# Fitting a minibinder to a PTS EIIB domain

A protein surface that mixes oily and polar groups poses a problem of balance. Covering its methionines and aromatic rings releases water, but covering its amides and charges carries a cost unless the binder supplies new partners for them. The site considered here, on a PTS EIIB type-3 domain-containing protein from unclassified Chloroflexota, presents both kinds of group.

Target sequence: MGASADSSAALRVIMVCAGGMSSSLVEGHIRQAAEAVGLALDLRSMSVFELERIDFGLAPAVDVILVAPQVRFLRRSVERRTAPAGIAVLSIEPMDFGMADGEAILHKLLTATGRAPAARA

The binder has 65 residues, forming two helices joined by an acidic loop.

Starting binder: NKKKIIKIIHFFVQYGLFVLMDKLFGDDDDDDDDETIRRKARIVERFQKRYERIFKRLVEILEKL

Co-folded model of the target and the binder:
């Protein structure tokens, strides 16, 4: 039996992106997908420069950083910076981001964190 | 309808920007220092802001039709 120790706690996710209306659309679709499966999600979108200001030693725990395709060059820099804190860093596939496919992005989040969707019959 | 048109505009903007960034930066980012990362980020933001202004106006025009 796989125990989802964090199923009652919100999954804390930062999406780093280029910003603007596009981030809001993708963000909303991820939240909708999470609601549909009963996952508590704390999702925030940030620019590269906003992410640069975060002190991962002082900030609330972050479980995952999603890297939008437009800023894919950032991935290794973010991985180096967040490795001491054990934060997962995932690239969003260009098609998933472009289509605003919240379900595909959520599936990637769940797979990487070992979370299962809420078991609701 | 409006939601469908917005998603179409979103796709072309974001996928197009990805293709451009991939051709410019995507092959070799292992050795980028912080200054290079910031420079690339400024370039991306500049393109995103210009595209977003254009596509916001397009959405506004389409909503009036």
């Amino acid at each position: 039996m796989g125990a989802s120790a964090d199923s009652s706690a919100a999954l804390r996710v930062i999406m780093v992106c280029a910003g603007g209306m596009s981030s809001s659309l993708v963000e909303g679709h991820i939240r909708q997908a999470a609601e549909a499966v009963g996952l508590a999600l704390d999702l925030r979108s940030m620019s590269v420069f906003e992410l640069e200001r975060i002190d991962f030693g002082l900030a609330p725990a972050v479980d995952v950083i999603l890297v939008a395709p437009q800023v894919r060059f950032l991935r290794r820099s973010v991985e180096r910076r967040t490795a001491p804190a054990g934060i997962a860093v995932l690239s969003i596939e260009p098609m998933d981001f472009g289509m605003a496919d919240g379900e595909a992005i959520l599936h990637k989040l769940l797979t990487a964190t070992g979370r299962a969707p809420a078991a609701r019959a | 309808n409006k939601k469908k048109i917005i998603k179409i505009i979103h796709f072309f903007v974001q996928y197009g920007l990805f293709v451009l960034m991939d051709k410019l930066f995507g092959d070799d980012d292992d050795d980028d220092d912080d200054e290079t990362i910031r420079r690339k980020a400024r370039i991306v933001e500049r393109f995103q802001k210009r595209y977003e202004r254009i596509f916001k106006r397009l959405v506004e025009i389409l909503e009036k039709l």

All structures and binding effects described here are computed predictions, not measurements. Each variant makes two replacements in the best binder so far, called the incumbent, and is compared with it.

## R38->Y and E45->W

With R38->Y and E45->W, predicted binding holds. On the binder's second helix, R38 lies against target F49 and forms a salt bridge with target E52. Tyrosine touches both but gives up the charge pairing, while the tryptophan at 45 only grazes target A18 and F49. The added rings bring no net benefit, and the starting design remains the incumbent.

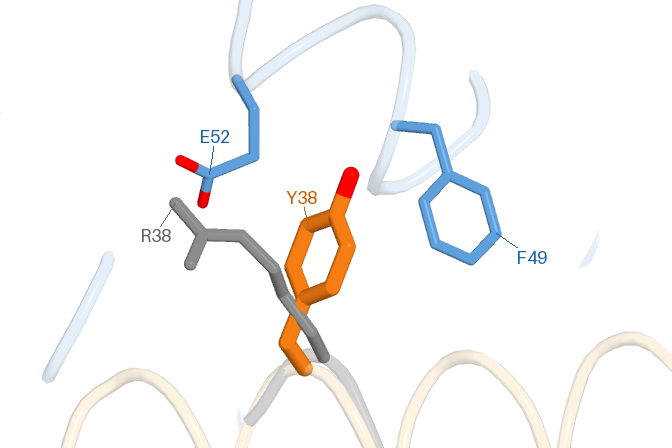
R38->Y beside target F49 and E52, with the old side chain in gray, the new one in orange and target residues in blue. These views use one predicted model apiece and draw its polar contacts as dashes; some don't hold up in repeat predictions, and the text doesn't count them.

## F25->L and A41->Y

If F25->L and A41->Y were made, predicted binding would probably be unchanged. Leucine at the end of the first helix preserves the contact with target F73. On the second helix, tyrosine keeps alanine's contacts with target V48 and F49, reaches S47 and V71, and hydrogen-bonds to the backbone of C17. Binder M21 meanwhile loses touch with target Q70, so gains and losses may cancel. Neither replacement is kept.

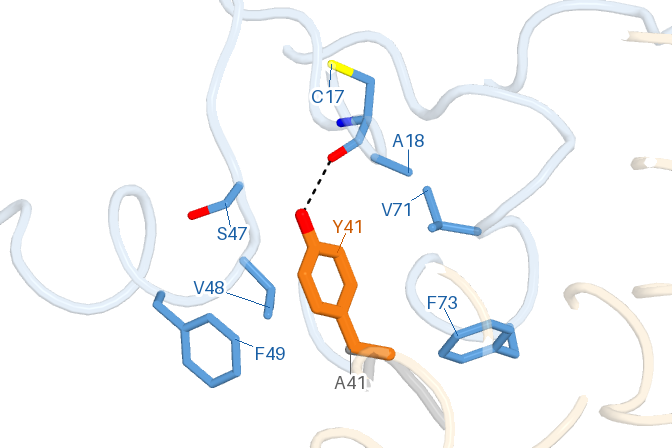
A41->Y among target C17, S47, V48, F49 and V71.

## F18->T and E45->Q

For F18->T and E45->Q, the prediction flags little change in affinity. The first-helix ring of F18 rests against target P69, R72 and P94; the smaller threonine retains the prolines but loses the arginine. Glutamine at 45 only brushes target F49. Both losses appear tolerable, and the incumbent stands.

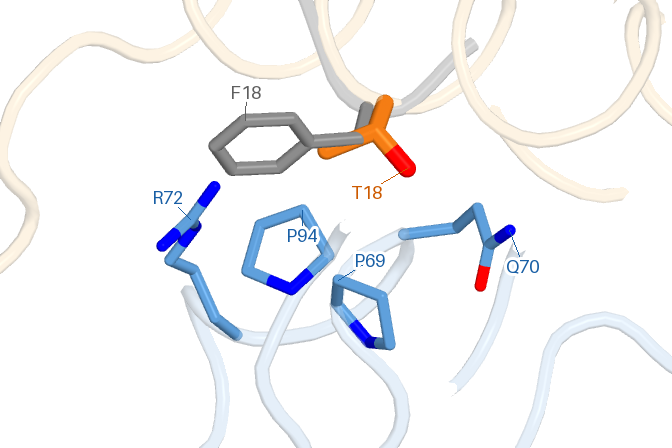
F18->T near target P69, R72 and P94.

## L17->F and D29->A

The variant with L17->F and D29->A is a predicted regression from the incumbent. Phenylalanine meets target Q70 from the first helix, as leucine does. In the loop, alanine makes a glancing contact with target F73 where aspartate has no steady partner. The contacts do not explain the decline, though a rigid ring may fit less well beside the glutamine. The pair is discarded.

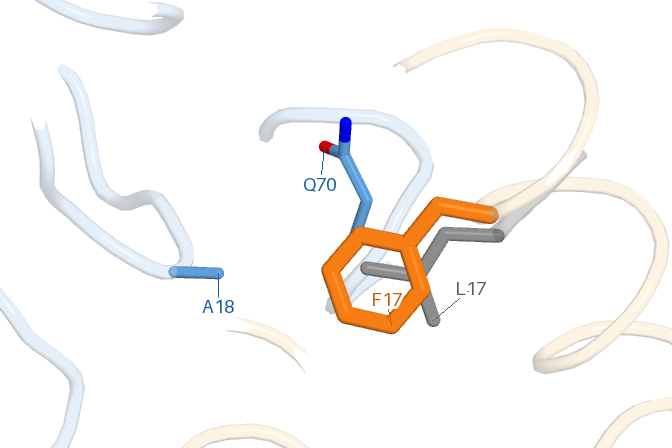
L17->F beside target A18 and Q70.

## H10->W and D29->Y

H10->W with D29->Y seems to leave predicted affinity intact. From the first helix, H10 hydrogen-bonds to the backbone of target S22 and G98. Tryptophan gives up those bonds and lies against target M21, S22 and L25, while the loop tyrosine gains a hydrogen bond to target R72 and contact with F73. One change may compensate for the other, and neither is adopted.

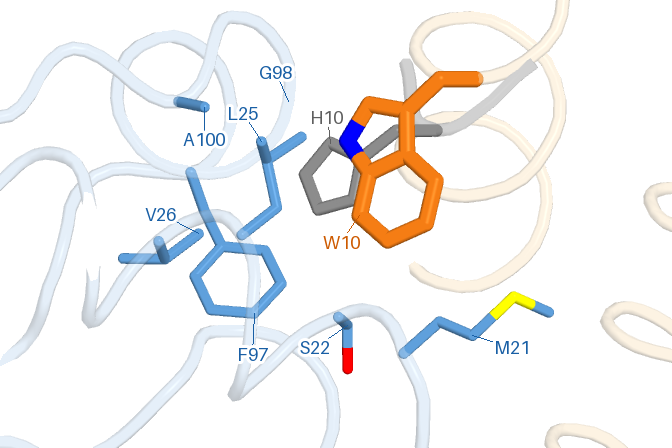
H10->W among target M21, S22, L25 and G98.

## Q14->N and E52->Q

With Q14->N and E52->Q, modelled binding stays level. The shorter amide at 14, on the first helix, keeps its hydrogen bond to target S22 but loses the side-chain bond to Q70; its backbone still bonds to Q70. On the second helix, glutamine at 52 retains contact with target G20 but loses glutamate's bond to the M21 backbone. Neither lost bond appears essential, and the incumbent is retained.

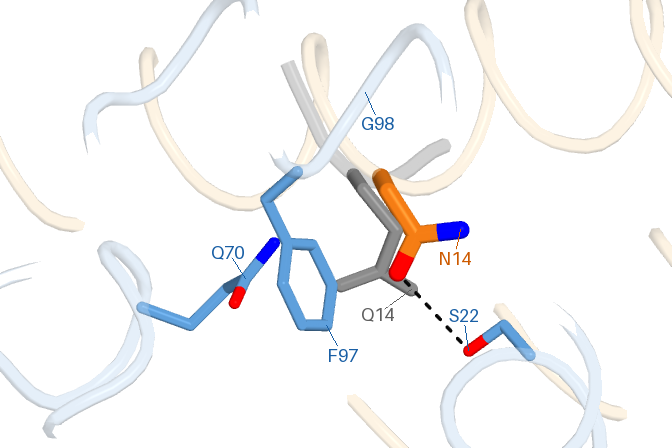
Q14->N near target S22, Q70 and F97.

## A41->M and Q48->T

Were A41->M and Q48->T introduced, expected binding would be much the same. Flexible, nonpolar methionine extends past target V48 and F49 to V71. Further along the second helix, threonine stays against target A18 but lacks glutamine's hydrogen bond to the G19 backbone. Extra packing may offset that loss, but the pair is not carried forward.

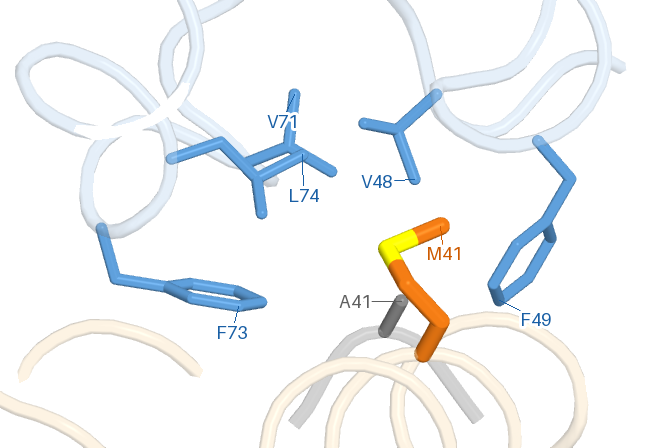
A41->M among target V48, F49 and V71.

## F18->Y and K40->L

F18->Y with K40->L is flagged for a large predicted loss of affinity. Tyrosine keeps phenylalanine's contacts with target P69, R72 and P94, and leucine on the second helix meets target F73 as lysine does. Elsewhere, binder H10 switches its backbone partner from target G98 to F97, and binder K7 and M21 lose their contacts. These shifts do not clearly account for so large a decline, and the variant is dropped.

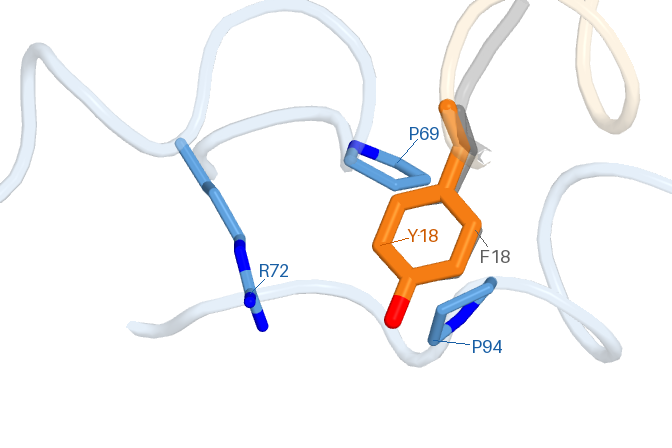
F18->Y beside target P69, R72 and P94.

## L17->N and I37->V

L17->N with I37->V marks a step back in computed binding. Asparagine still meets target Q70, but offers a polar amide in place of leucine's hydrocarbon. On the second helix, valine skims target F73 and L74 and loses isoleucine's faint contact with S77. Both variants at 17 fall behind, suggesting that leucine's shape suits this spot, although neither isolates it. The incumbent stays.

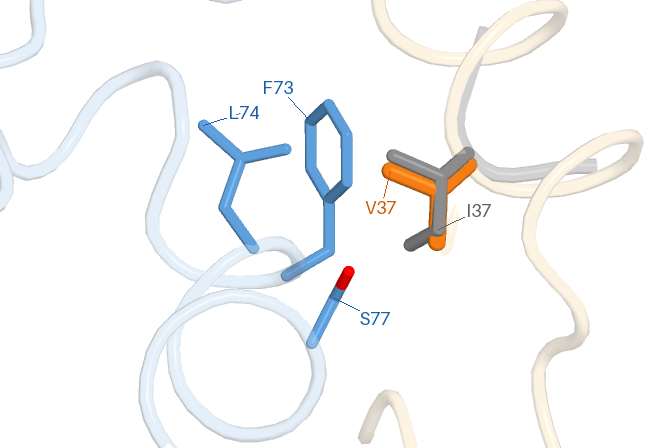
I37->V near target F73, L74 and S77.

## F11->T and K40->V

F11->T with K40->V appears to diminish predicted affinity sharply. The variant cannot be placed reliably on the target, so its contacts are unknown. In the incumbent, the first-helix ring of F11 covers target M95, G98 and M99, a nonpolar patch that threonine is probably too small to fill. However, both variants that remove K40 from beside target F73 fare very poorly, so either replacement could be responsible. Both are rejected.

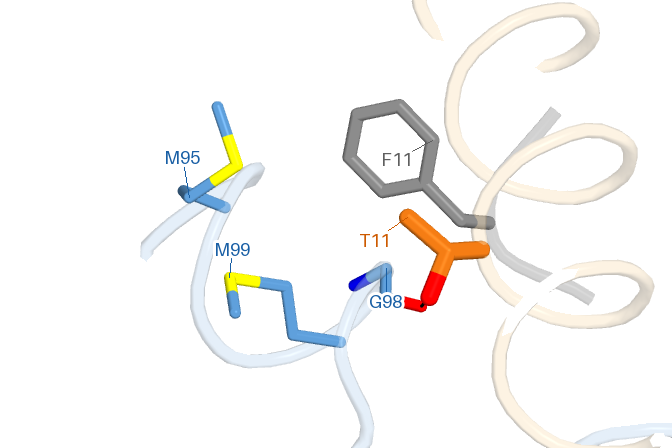
F11->T, with target M95, G98 and M99.

## F18->L and D29->T

With F18->L and D29->T, predicted binding is maintained. Leucine keeps target P69 and P94 and exchanges R72 for Q70, while the loop threonine picks up target F73. Binder Q14 and Q48 each lose a hydrogen bond, and H10 gains one to target S22. Position 18 again seems to tolerate a nonaromatic residue, and the incumbent is unchanged.

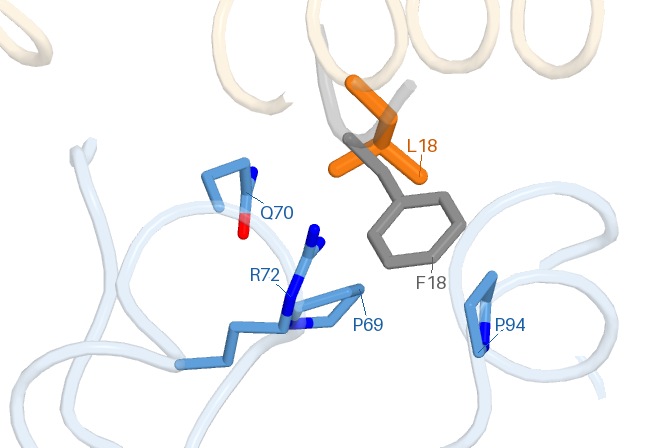
F18->L among target P69, Q70, R72 and P94.

## I37->A and E45->L

If I37->A and E45->L were made, computed binding would probably be unaffected. Alanine loses a marginal contact with target F73, and leucine only grazes target A18 and F49. Both positions appear peripheral, which makes 17 the likelier cause of the decline with L17->N and I37->V. Neither replacement is kept.

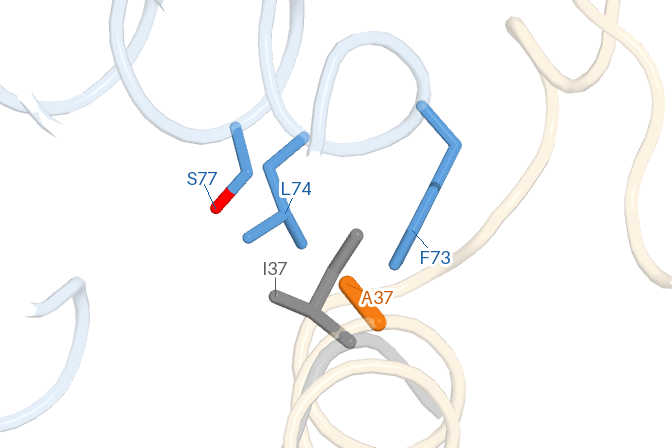
I37->A near target F73, L74 and S77.

## F18->Y and F55->Y

For F18->Y and F55->Y, the prediction flags a gain in affinity. The ring at 18 keeps its contacts with target P69, R72 and P94, and the tyrosine now hydrogen-bonds to R72. At 55, on the second helix, neither residue has a steady target contact. The new bond is a plausible cause, although it is absent when the same tyrosine accompanies K40->L. That contrast also casts suspicion on the loss of K40 in the earlier variant. This design becomes the incumbent.

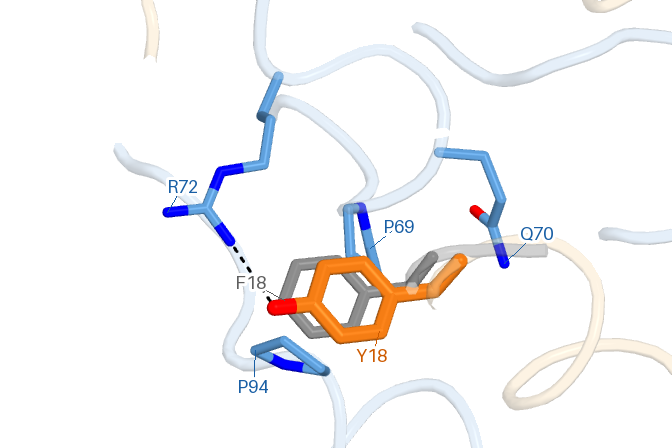
F18->Y with target P69, Q70, R72 and P94.

## K7->L and F25->L

The variant with K7->L and F25->L is a predicted improvement on the incumbent. Early in the first helix, lysine's contact with target H29 gives way to light leucine contacts with L25, H29 and A100. Leucine at 25 still meets target F73. Binder D22 gains a salt bridge to target R72, while binder D30 loses one to R76. Since F25->L brings no gain alongside A41->Y, removing the charge at 7 may matter more, but no variant separates the two. Both are carried forward.

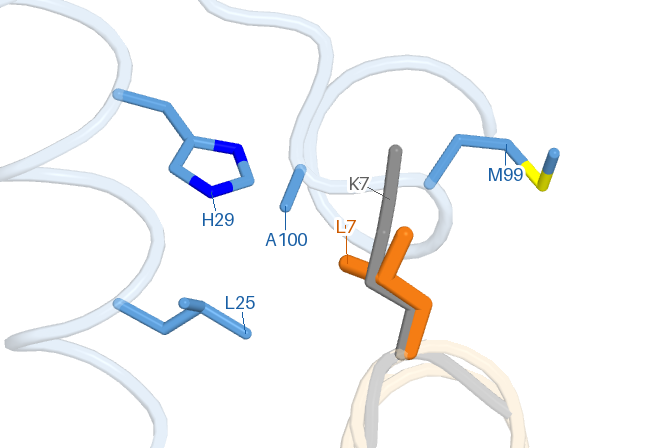
K7->L near target L25, H29 and A100.

## L25->M and Q48->L

L25->M with Q48->L seems to weaken modelled affinity greatly. Methionine preserves the contact with target F73. Leucine lies against target A18 and G19 but cannot replace glutamine's hydrogen bond to their loop, and binder H10, D22 and D28 also lose polar interactions. Threonine at 48 forfeits the same bond without a net penalty, so the trouble may lie in pressing a larger nonpolar group against polar backbone, or in the methionine. The incumbent is retained.

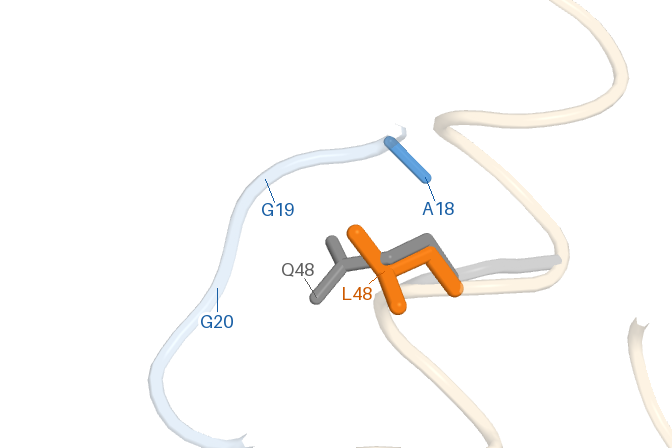
Q48->L beside target A18, G19 and G20.

## Q14->T and Q48->N

With Q14->T and Q48->N, predicted binding improves. Threonine gives up the side-chain bonds to target S22 and Q70, keeping the backbone bond to Q70 and the contact with F97. Asparagine hydrogen-bonds to the backbone of target A18 as well as G19, suggesting that the shorter amide matches this loop better. Binder V59 also gains contact with target M21, though D22 loses its salt bridge. The credit cannot be divided, and the pair enters the incumbent.

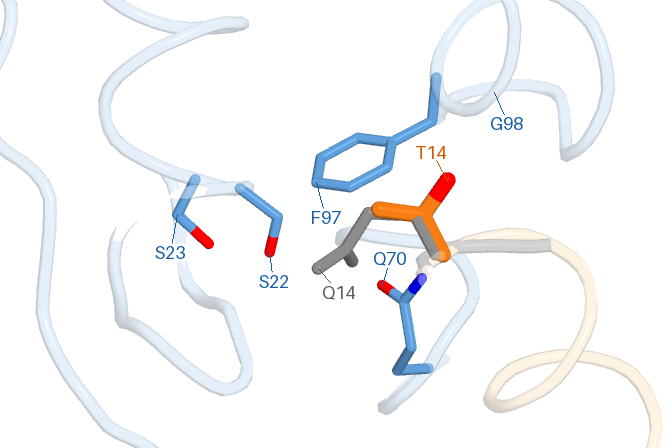
Q14->T near target S22, Q70 and F97.

## The resulting design

The best design overall carries K7->L, Q14->T, F18->Y, F25->L, Q48->N and F55->Y. Its predicted binding is far better than that of the start, and its interface is modelled with confidence.

Final binder: NKKKIILIIHFFVTYGLYVLMDKLLGDDDDDDDDETIRRKARIVERFNKRYERIYKRLVEILEKL

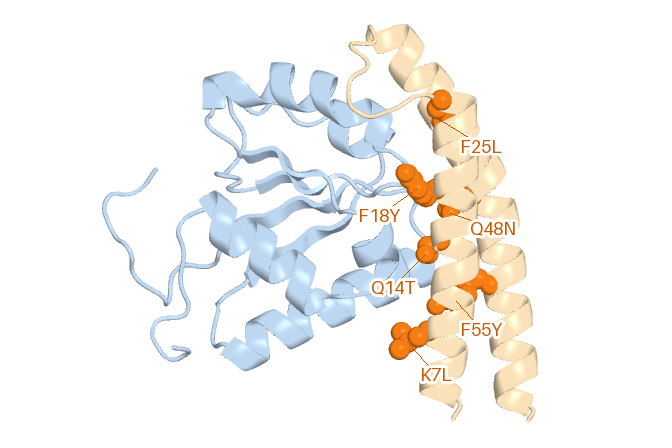
The final complex, with the target in pale blue, the binder in pale orange and side chains that differ from the start as orange spheres.

## What this target wants from a binder

Along the binder's first helix, the predictions favor a large nonpolar residue at 11 over target M95 and M99, leucine at 17 beside target Q70, and tyrosine at 18, which can cover target P69 and P94 while bonding to R72. H10 and T14 complete this face around target F97, and leucine suits 7 and 25.

Along the second helix, they favor keeping K40 beside target F73 and placing a short amide at 48 to meet the backbone of target A18 and G19. In the final model, binder E52, Y55, K56 and V59 gather around target M21, and the loop aspartates pair with target R72, R75 and R80.

Added bulk at 38, 41 or 45 brings no predicted gain in the pairs examined. The changes to avoid are a small residue at 11, a ring or amide at 17, a branched hydrocarbon at 40 and leucine at 48, though each warning rests on paired replacements.